The target was bacterial ribonuclease HI.

Target sequence: MPKIDIYTDGASRGNPGPAACGFAVYADGVEIFTGKKYLGTATNNFAEYTAVIEAAKCPMVADAHEINFFMDSELIVKQMTGIYRVKHPDMIMLKQQLDSILAGKKVTFTHVRRELNKTADRLANEAIDEAQK

Starting nanobody binder, numbered sequentially along its chain: QVQLVESGGGSVQAGGSLRLSCAASGVTTSGMVEGWFRQAPGKQREFVAAILLSNGRKYYADSVKGRFTITRDNAKNTMYLQMDSLKPEDTAVYYCNARSGRFGGPSAKYWGQGTQVTVSS

Predicted complex (target, then binder):
Amino acid sequence: MPKIDIYTDGASRGNPGPAACGFAVYADGVEIFTGKKYLGTATNNFAEYTAVIEAAKCPMVADAHEINFFMDSELIVKQMTGIYRVKHPDMIMLKQQLDSILAGKKVTFTHVRRELNKTADRLANEAIDEAQK
Amino acid sequence: QVQLVESGGGSVQAGGSLRLSCAASGVTTSGMVEGWFRQAPGKQREFVAAILLSNGRKYYADSVKGRFTITRDNAKNTMYLQMDSLKPEDTAVYYCNARSGRFGGPSAKYWGQGTQVTVSS
């Protein structure tokens, strides 16, 4: 089975402020899909969770059995892996939605340095820039 | 460098079939993905199908699974979309697409001009 690697990023200018998410999907190191979505006014945490949800819903990923997520937020990784408890009601809802989408799949979450998450970061910022023009 | 030319669009009654072609030039098989997107009036462009050229793995949107089949003739550098059991909601301009890039490297996307598919009830 090919490995699906997904890099995600959420951005918010003001926290809350103009926010968006971006993601890039790789199969065997080849970029097979990218996505971005403007979210209106939102917090950085909301944007980060939404980035993972939008990536998991991507048609290129829907049939995947093994998914490896990568992001530059250590906090979000620890929340996704159960090391930190999620307390905010909005984030609890988003986590439950994500768990439902990913049910039955082998999923990992890994923190990476920002230098390794450039494509997802660029996509999120493009979505904000395009919305404000 | 990369050029994509679609053909095969047209009008068909619901339940019918069409075959779209996308002739490519300047494409290599290493690190490239070819596919189809579509855009109906007033809607955003949406993913339809793709094929990873290195190993032939195929991807489909849920709305077309079981009805559409993507294939590629590597000798002719031509990709096809066989569309069966067509429905009015399949009406759109269909664009062939190519993308290249590996993790950590540069990436690029290329688009054809589009071909109209109209499905009448």
């Amino acid at each position: 089975m090919p490995k699906i690697d997904i890099y995600t990023d959420g951005a918010s200018r003001g926290n809350p402020g103009p926010a968006a998410c971006g993601f890039a999907v790789y199969a065997d190191g080849v970029e097979i899909f990218t996505g971005k979505k403007y979210l209106g006014t939102a917090t950085n945490n909301f944007a980060e969770y939404t980035a993972v949800i939008e990536a998991a819903k991507c048609p290129m990923v829907a049939d995947a059995h093994e998914i490896n997520f990568f992001m530059d937020s250590e906090l979000i990784v620890k929340q996704m892996t159960g090391i930190y408890r999620v307390k905010h009601p909005d984030m609890i809802m988003l986590k439950q939605q994500l768990d439902s989408i990913l049910a039955g799949k082998k999923v990992t979450f890994t923190h990476v340095r920002r230098e390794l998450n450039k494509t997802a970061d660029r996509l999120a910022n493009e979505a904000i820039d395009e919305a404000q023009k | 460098q990369v050029q994509l030319v679609e053909s095969g669009g047209g009008s068909v009654q619901a339940g019918g079939s069409l075959r779209l072609s996308c002739a490519a030039s300047g494409v290599t098989t290493s690190g490239m993905v070819e596919g189809w997107f579509r855009q109906a009036p007033g809607k955003q462009r949406e993913f339809v199908a793709a094929i990873l050229l290195s190993n032939g793995r195929k991807y489909y949107a849920d709305s077309v699974k079981g009805r559409f089949t993507i294939t590629r003739d590597n000798a002719k550098n031509t990709m096809y979309l066989q569309m069966d059991s067509l429905k009015p909601e399949d009406t759109a301009v269909y664009y062939c697409n190519a993308r290249s890039g590996r993790f950590g490297g540069p990436s690029a996307k290329y688009w054809g001009q589009g071909t109209q598919v109209t499905v009448s009830s």

All structures and binding outcomes described here were computed, not measured.

## Variant 1: V33L

With V33L in the binder, predicted binding stayed about the same. This CDR1 position rested against target I32 as either valine or leucine, suggesting room for a larger aliphatic group, although binder A50 lost contact with target M60. The starting design remained the parent sequence.

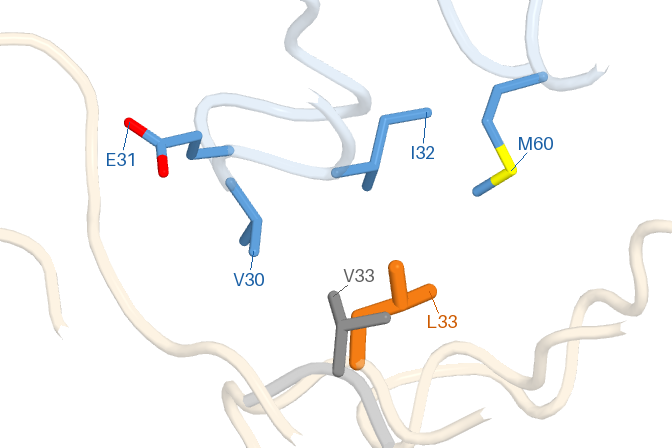
V33L near target V30, E31, I32 and M60, with the old side chain gray, the new one orange and target residues blue. Each close-up shows one of several predicted models, with close polar atoms joined by dashes; the text follows the consensus of the predictions, so the two can differ.

## Variant 2: G31S+V33Y+R57A+R99G

The predicted effect of G31S+V33Y+R57A+R99G on binding was strongly negative. In CDR3, R99 had formed a salt bridge with target E31 and lain against target I32 and F33; glycine did neither. In CDR2, A57 lost target P2, and Y59 traded target I32 and M60 for P2. Removing R99 was a plausible cause, though not tested alone.

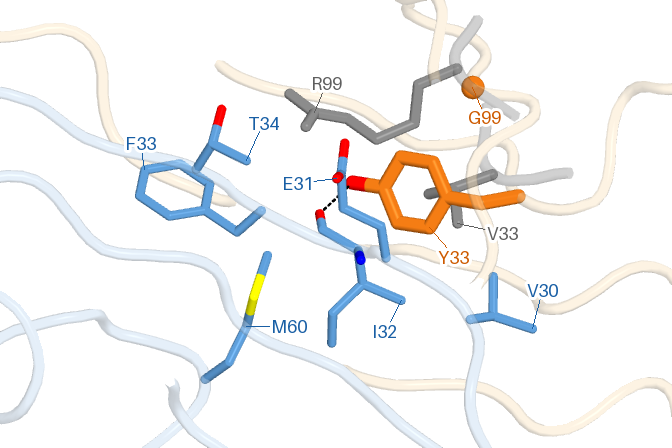
V33Y and R99G near target E31, I32 and F33.

## Variant 3: Y59S+G101N+R102L+S107T

The Y59S+G101N+R102L+S107T variant was predicted to bind far less strongly. It could not be placed reliably, so its contacts were unknown. In the parent sequence, Y59 covered target I32 and M60, a nonpolar patch that serine would struggle to span, while G101 made a backbone hydrogen bond with target E31.

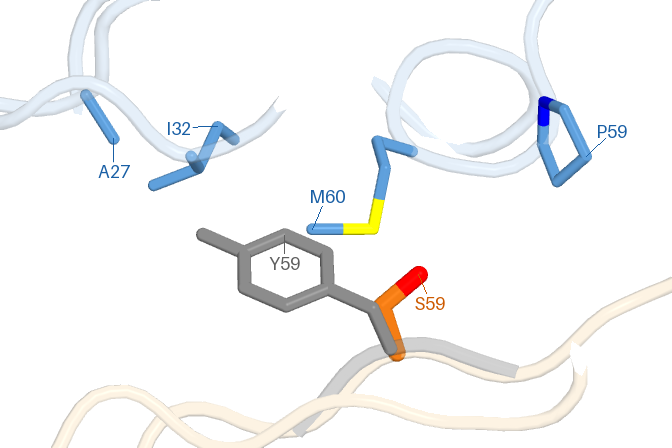
Y59S laid onto the parent's pose, near target I32 and M60.

## Variant 4: L52G+N55Y+F103L+S107D

In the predictions, L52G+N55Y+F103L+S107D greatly underperformed the parent sequence. No dependable binding geometry emerged. Previously, L52 in CDR2 had met target V30, and F103 in CDR3 had met target Y7 and Y26. Shrinking both may have cost nonpolar contact, but the other substitutions could also have mattered.

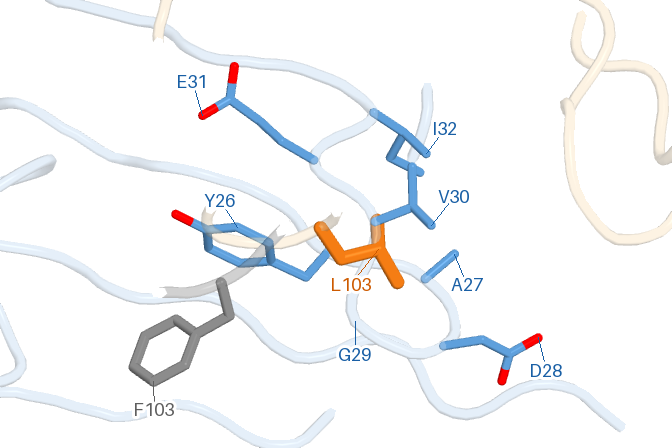
F103L overlaid on the parent's pose, near target Y26, G29 and V30.

## Variant 5: A50S+L52Y+G101D+F103L

When A50S+L52Y+G101D+F103L was introduced, predicted binding weakened sharply. The binder's placement was uncertain. Given the earlier backbone bond between binder G101 and target E31, aspartate may have brought two negative charges together. The starting design was still the parent sequence.

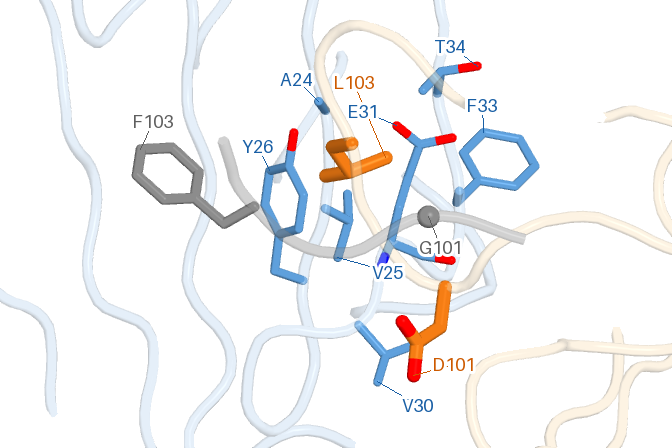
F103L and G101D laid onto the parent's pose, near target Y26 and E31.

## Variant 6: F103I

The computed effect of F103I on binding was positive. Isoleucine kept the contacts with target Y7 and Y26, though not the backbone hydrogen bond to target G29. Binder R99 gained packing against target E31 and binder S107 a hydrogen bond to target R122, while binder A50 left target M60. The two tyrosines apparently did not need an aromatic partner. F103I entered the parent sequence.

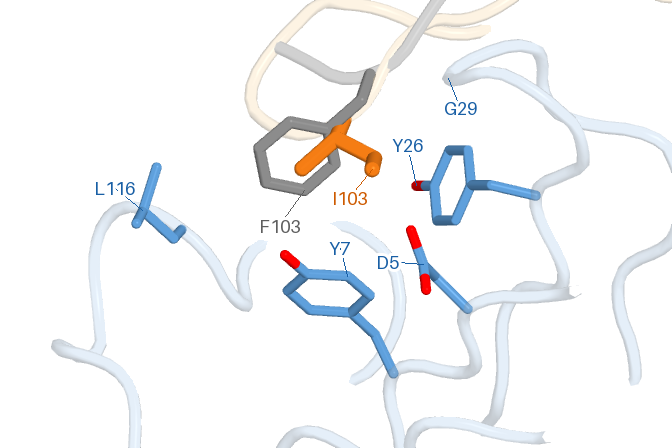
F103I near target Y7, Y26 and G29.

## Variant 7: G31V+M32L+G104F+K109E

The G31V+M32L+G104F+K109E variant was predicted to bind more strongly. In CDR3, G104 had only grazed target L116, whereas F104 lay against both L116 and target Y7. In CDR1, L32 settled onto target V30, which methionine had merely brushed. Binder I103 also regained the backbone bond to target G29.

Binder V31 and E109 made little or no contact, so the added nonpolar packing was the likeliest explanation, although no substitution was isolated. All four joined the parent sequence.

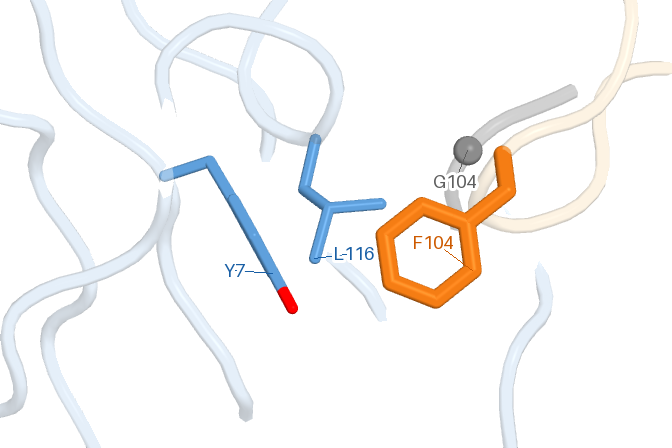
G104F near target Y7 and L116.

## Variant 8: I103M

I103M roughly matched the parent sequence in predicted binding. Methionine preserved the packing against target Y7, Y26 and G29 and the backbone bond to G29. It also reached target D5, with no evident benefit, perhaps because a carboxylate offers little to a nonpolar side chain. I103 was retained.

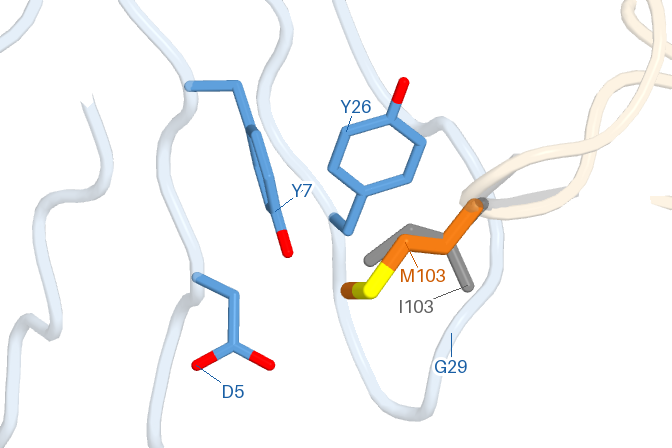
I103M near target D5, Y7, Y26 and G29.

## Variant 9: R57Q+G101M+R102Y+E109N

With R57Q+G101M+R102Y+E109N, modelled binding became much weaker. The complex was too uncertain to interpret. In the parent sequence, R102 and E109 only skimmed the target, while R57 met target P2 and G101 bonded to the backbone of target E31. Extra bulk at 101 may have disturbed that close approach.

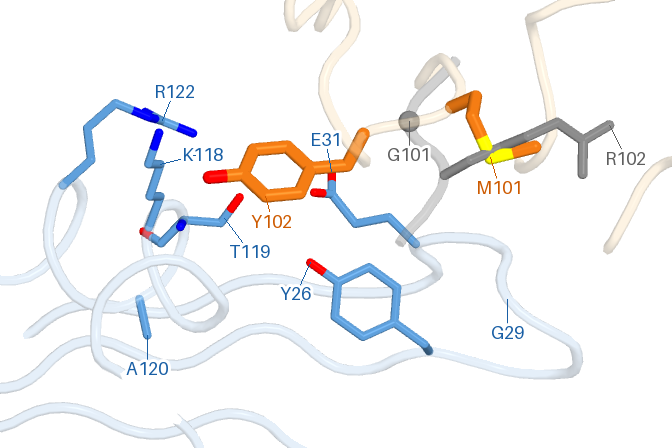
R102Y and G101M overlaid on the parent's pose, near target Y26, G29 and E31.

## Variant 10: L32K+R57K+Y59R+R102Q

L32K+R57K+Y59R+R102Q had a large negative effect on predicted binding. Binder R59 kept target M60 but lost target I32, K57 lost target P2, and L52 shifted from target V30 to I32. Binder K32 still touched target V30. Placing charges at 32 and 59 against nonpolar surface may have been costly even where contact survived.

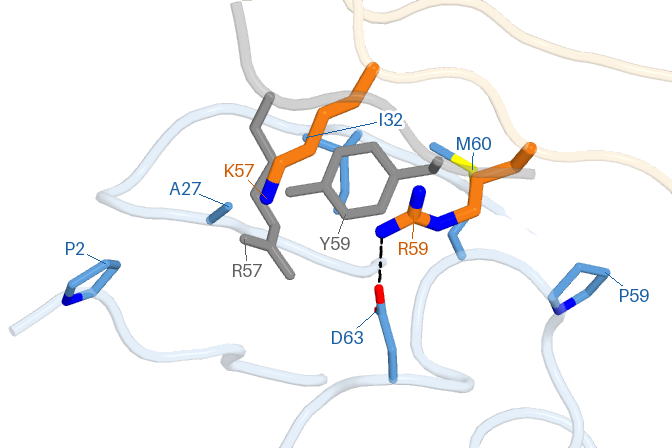
Y59R and R57K near target P2, I32 and M60.

## Variant 11: I103F

The I103F variant was expected to bind less strongly. The restored phenylalanine kept target Y7, Y26 and the backbone bond to G29, and reached target L116, but binder F104 lost both Y7 and L116. The adjacent rings seemed to compete for one surface. Competition was probably not the whole explanation, since isoleucine had also been favored beside G104. I103 stayed.

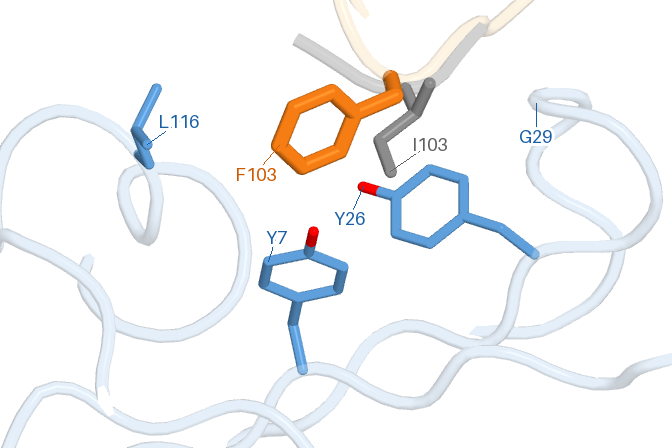
I103F near target Y7, Y26 and L116.

## Variant 12: R57Y+Y59N+R99K+I103L

R57Y+Y59N+R99K+I103L fell far below the parent sequence in computed binding. No trustworthy arrangement was found, leaving the cause open. All four positions had contacted the target, with R99 spanning target E31 through T34. Lysine preserves the charge but lacks arginine's broad hydrogen-bonding group, and so might not have held both E31 and T34.

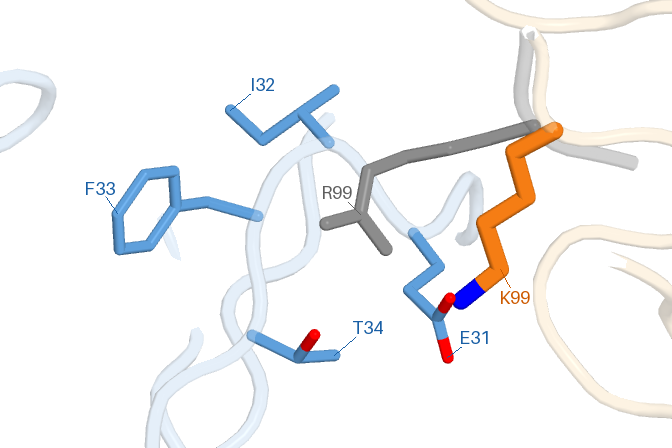
R99K laid onto the parent's pose, near target E31, I32, F33 and T34.

## Variant 13: L52D

When L52D was introduced, predicted binding hardly changed. Leucine had leaned on target V30, whereas aspartate only brushed target V30 and I32. This CDR2 contact therefore appeared dispensable, possibly because binder L32 also covered V30. The parent sequence kept L52.

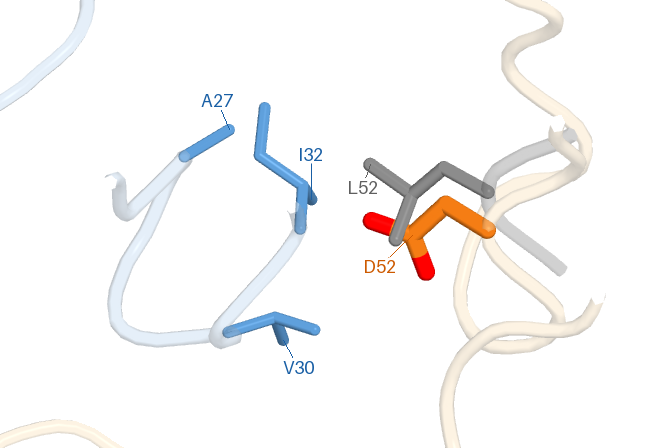
L52D near target A27, V30 and I32.

## Variant 14: L32E+G101N+F104L+S107G

The modelled effect of L32E+G101N+F104L+S107G on binding was strongly negative. Binder N101 kept the backbone bond to target E31 and added packing and another hydrogen bond there. However, L104 held target L116 without Y7, and E32 set a charge against target V30. Hydrogen bonds from binder positions 99, 103 and 107 to target T34, G29 and E31, respectively, disappeared. The losses apparently outweighed any local gain.

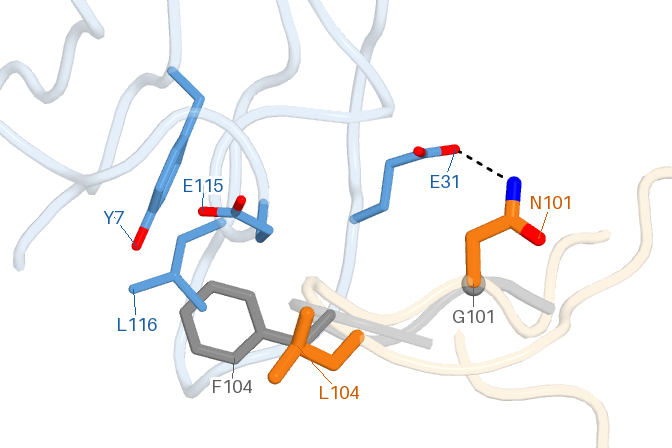
G101N and F104L near target Y7, E31 and L116.

## Variant 15: Y59R+G101I+R102N+I103T

The Y59R+G101I+R102N+I103T variant was predicted to bind much less strongly. Its position on the target was unresolved. Judging from the parent's contacts, arginine may have suited target I32 and M60 poorly, isoleucine may have crowded target E31, and threonine offered less nonpolar surface to target Y7 and Y26.

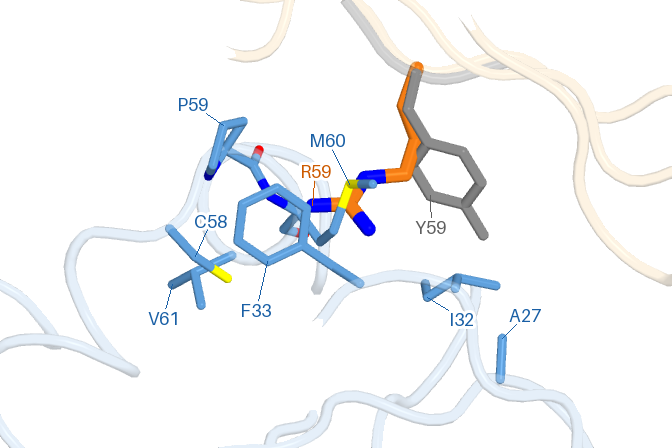
Y59R overlaid on the parent's pose, near target I32, P59 and M60.

## Variant 16: V33I+Y59F+G101S+I103V

V33I+Y59F+G101S+I103V trailed the parent sequence by a wide margin in predicted binding. The substituted residues largely kept their contacts. Elsewhere, binder R99 lost its salt bridge with target E31 while gaining a hydrogen bond to the backbone of target I32, and both R99 and framework F37 lost target F33. Together, conservative substitutions seemed to have unsettled unchanged residues. None was kept.

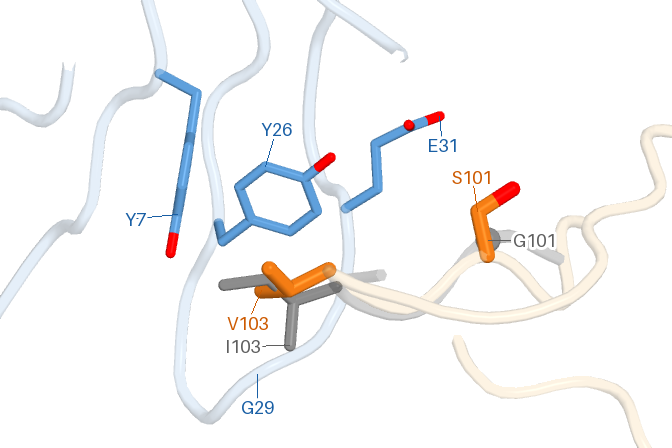
I103V and G101S near target Y7, Y26, G29 and E31.

## What the predictions favored

The best design was variant 7, carrying G31V+M32L+F103I+G104F+K109E relative to the start. It was predicted to bind far better than the starting design, with a confidently modelled interface.

Final sequence: QVQLVESGGGSVQAGGSLRLSCAASGVTTSVLVEGWFRQAPGKQREFVAAILLSNGRKYYADSVKGRFTITRDNAKNTMYLQMDSLKPEDTAVYYCNARSGRIFGPSAEYWGQGTQVTVSS

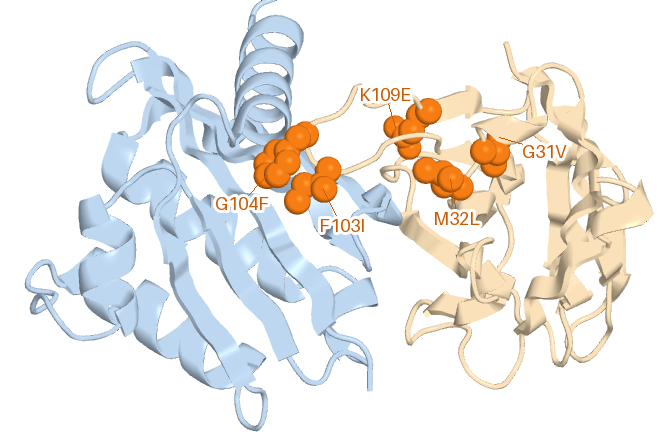
The final complex, with the target pale blue, the binder pale orange and side chains that differ from the start as orange spheres.

The predictions favored nonpolar coverage of the target strand from V30 to T34 and the helical residues P59 and M60. Binder L32 and V33 supplied aliphatic groups, and F37, F47 and Y59 supplied rings. Binder R99 and S107 engaged target E31 through their side chains, G101 and I103 bonded to the target backbone, and K65 paired with target D63. Framework F37, F47 and K65 were never varied.

For target Y7, Y26 and L116, the favored arrangement was isoleucine or methionine at binder position 103, followed by phenylalanine at 104. Leucine at binder 33 and aspartate at 52 were tolerated.

The clearest thing to avoid was phenylalanine at 103. The predictions also favored keeping binder R57, Y59, R99 and G101 and leaving position 32 uncharged, although that evidence came entirely from variants with several substitutions.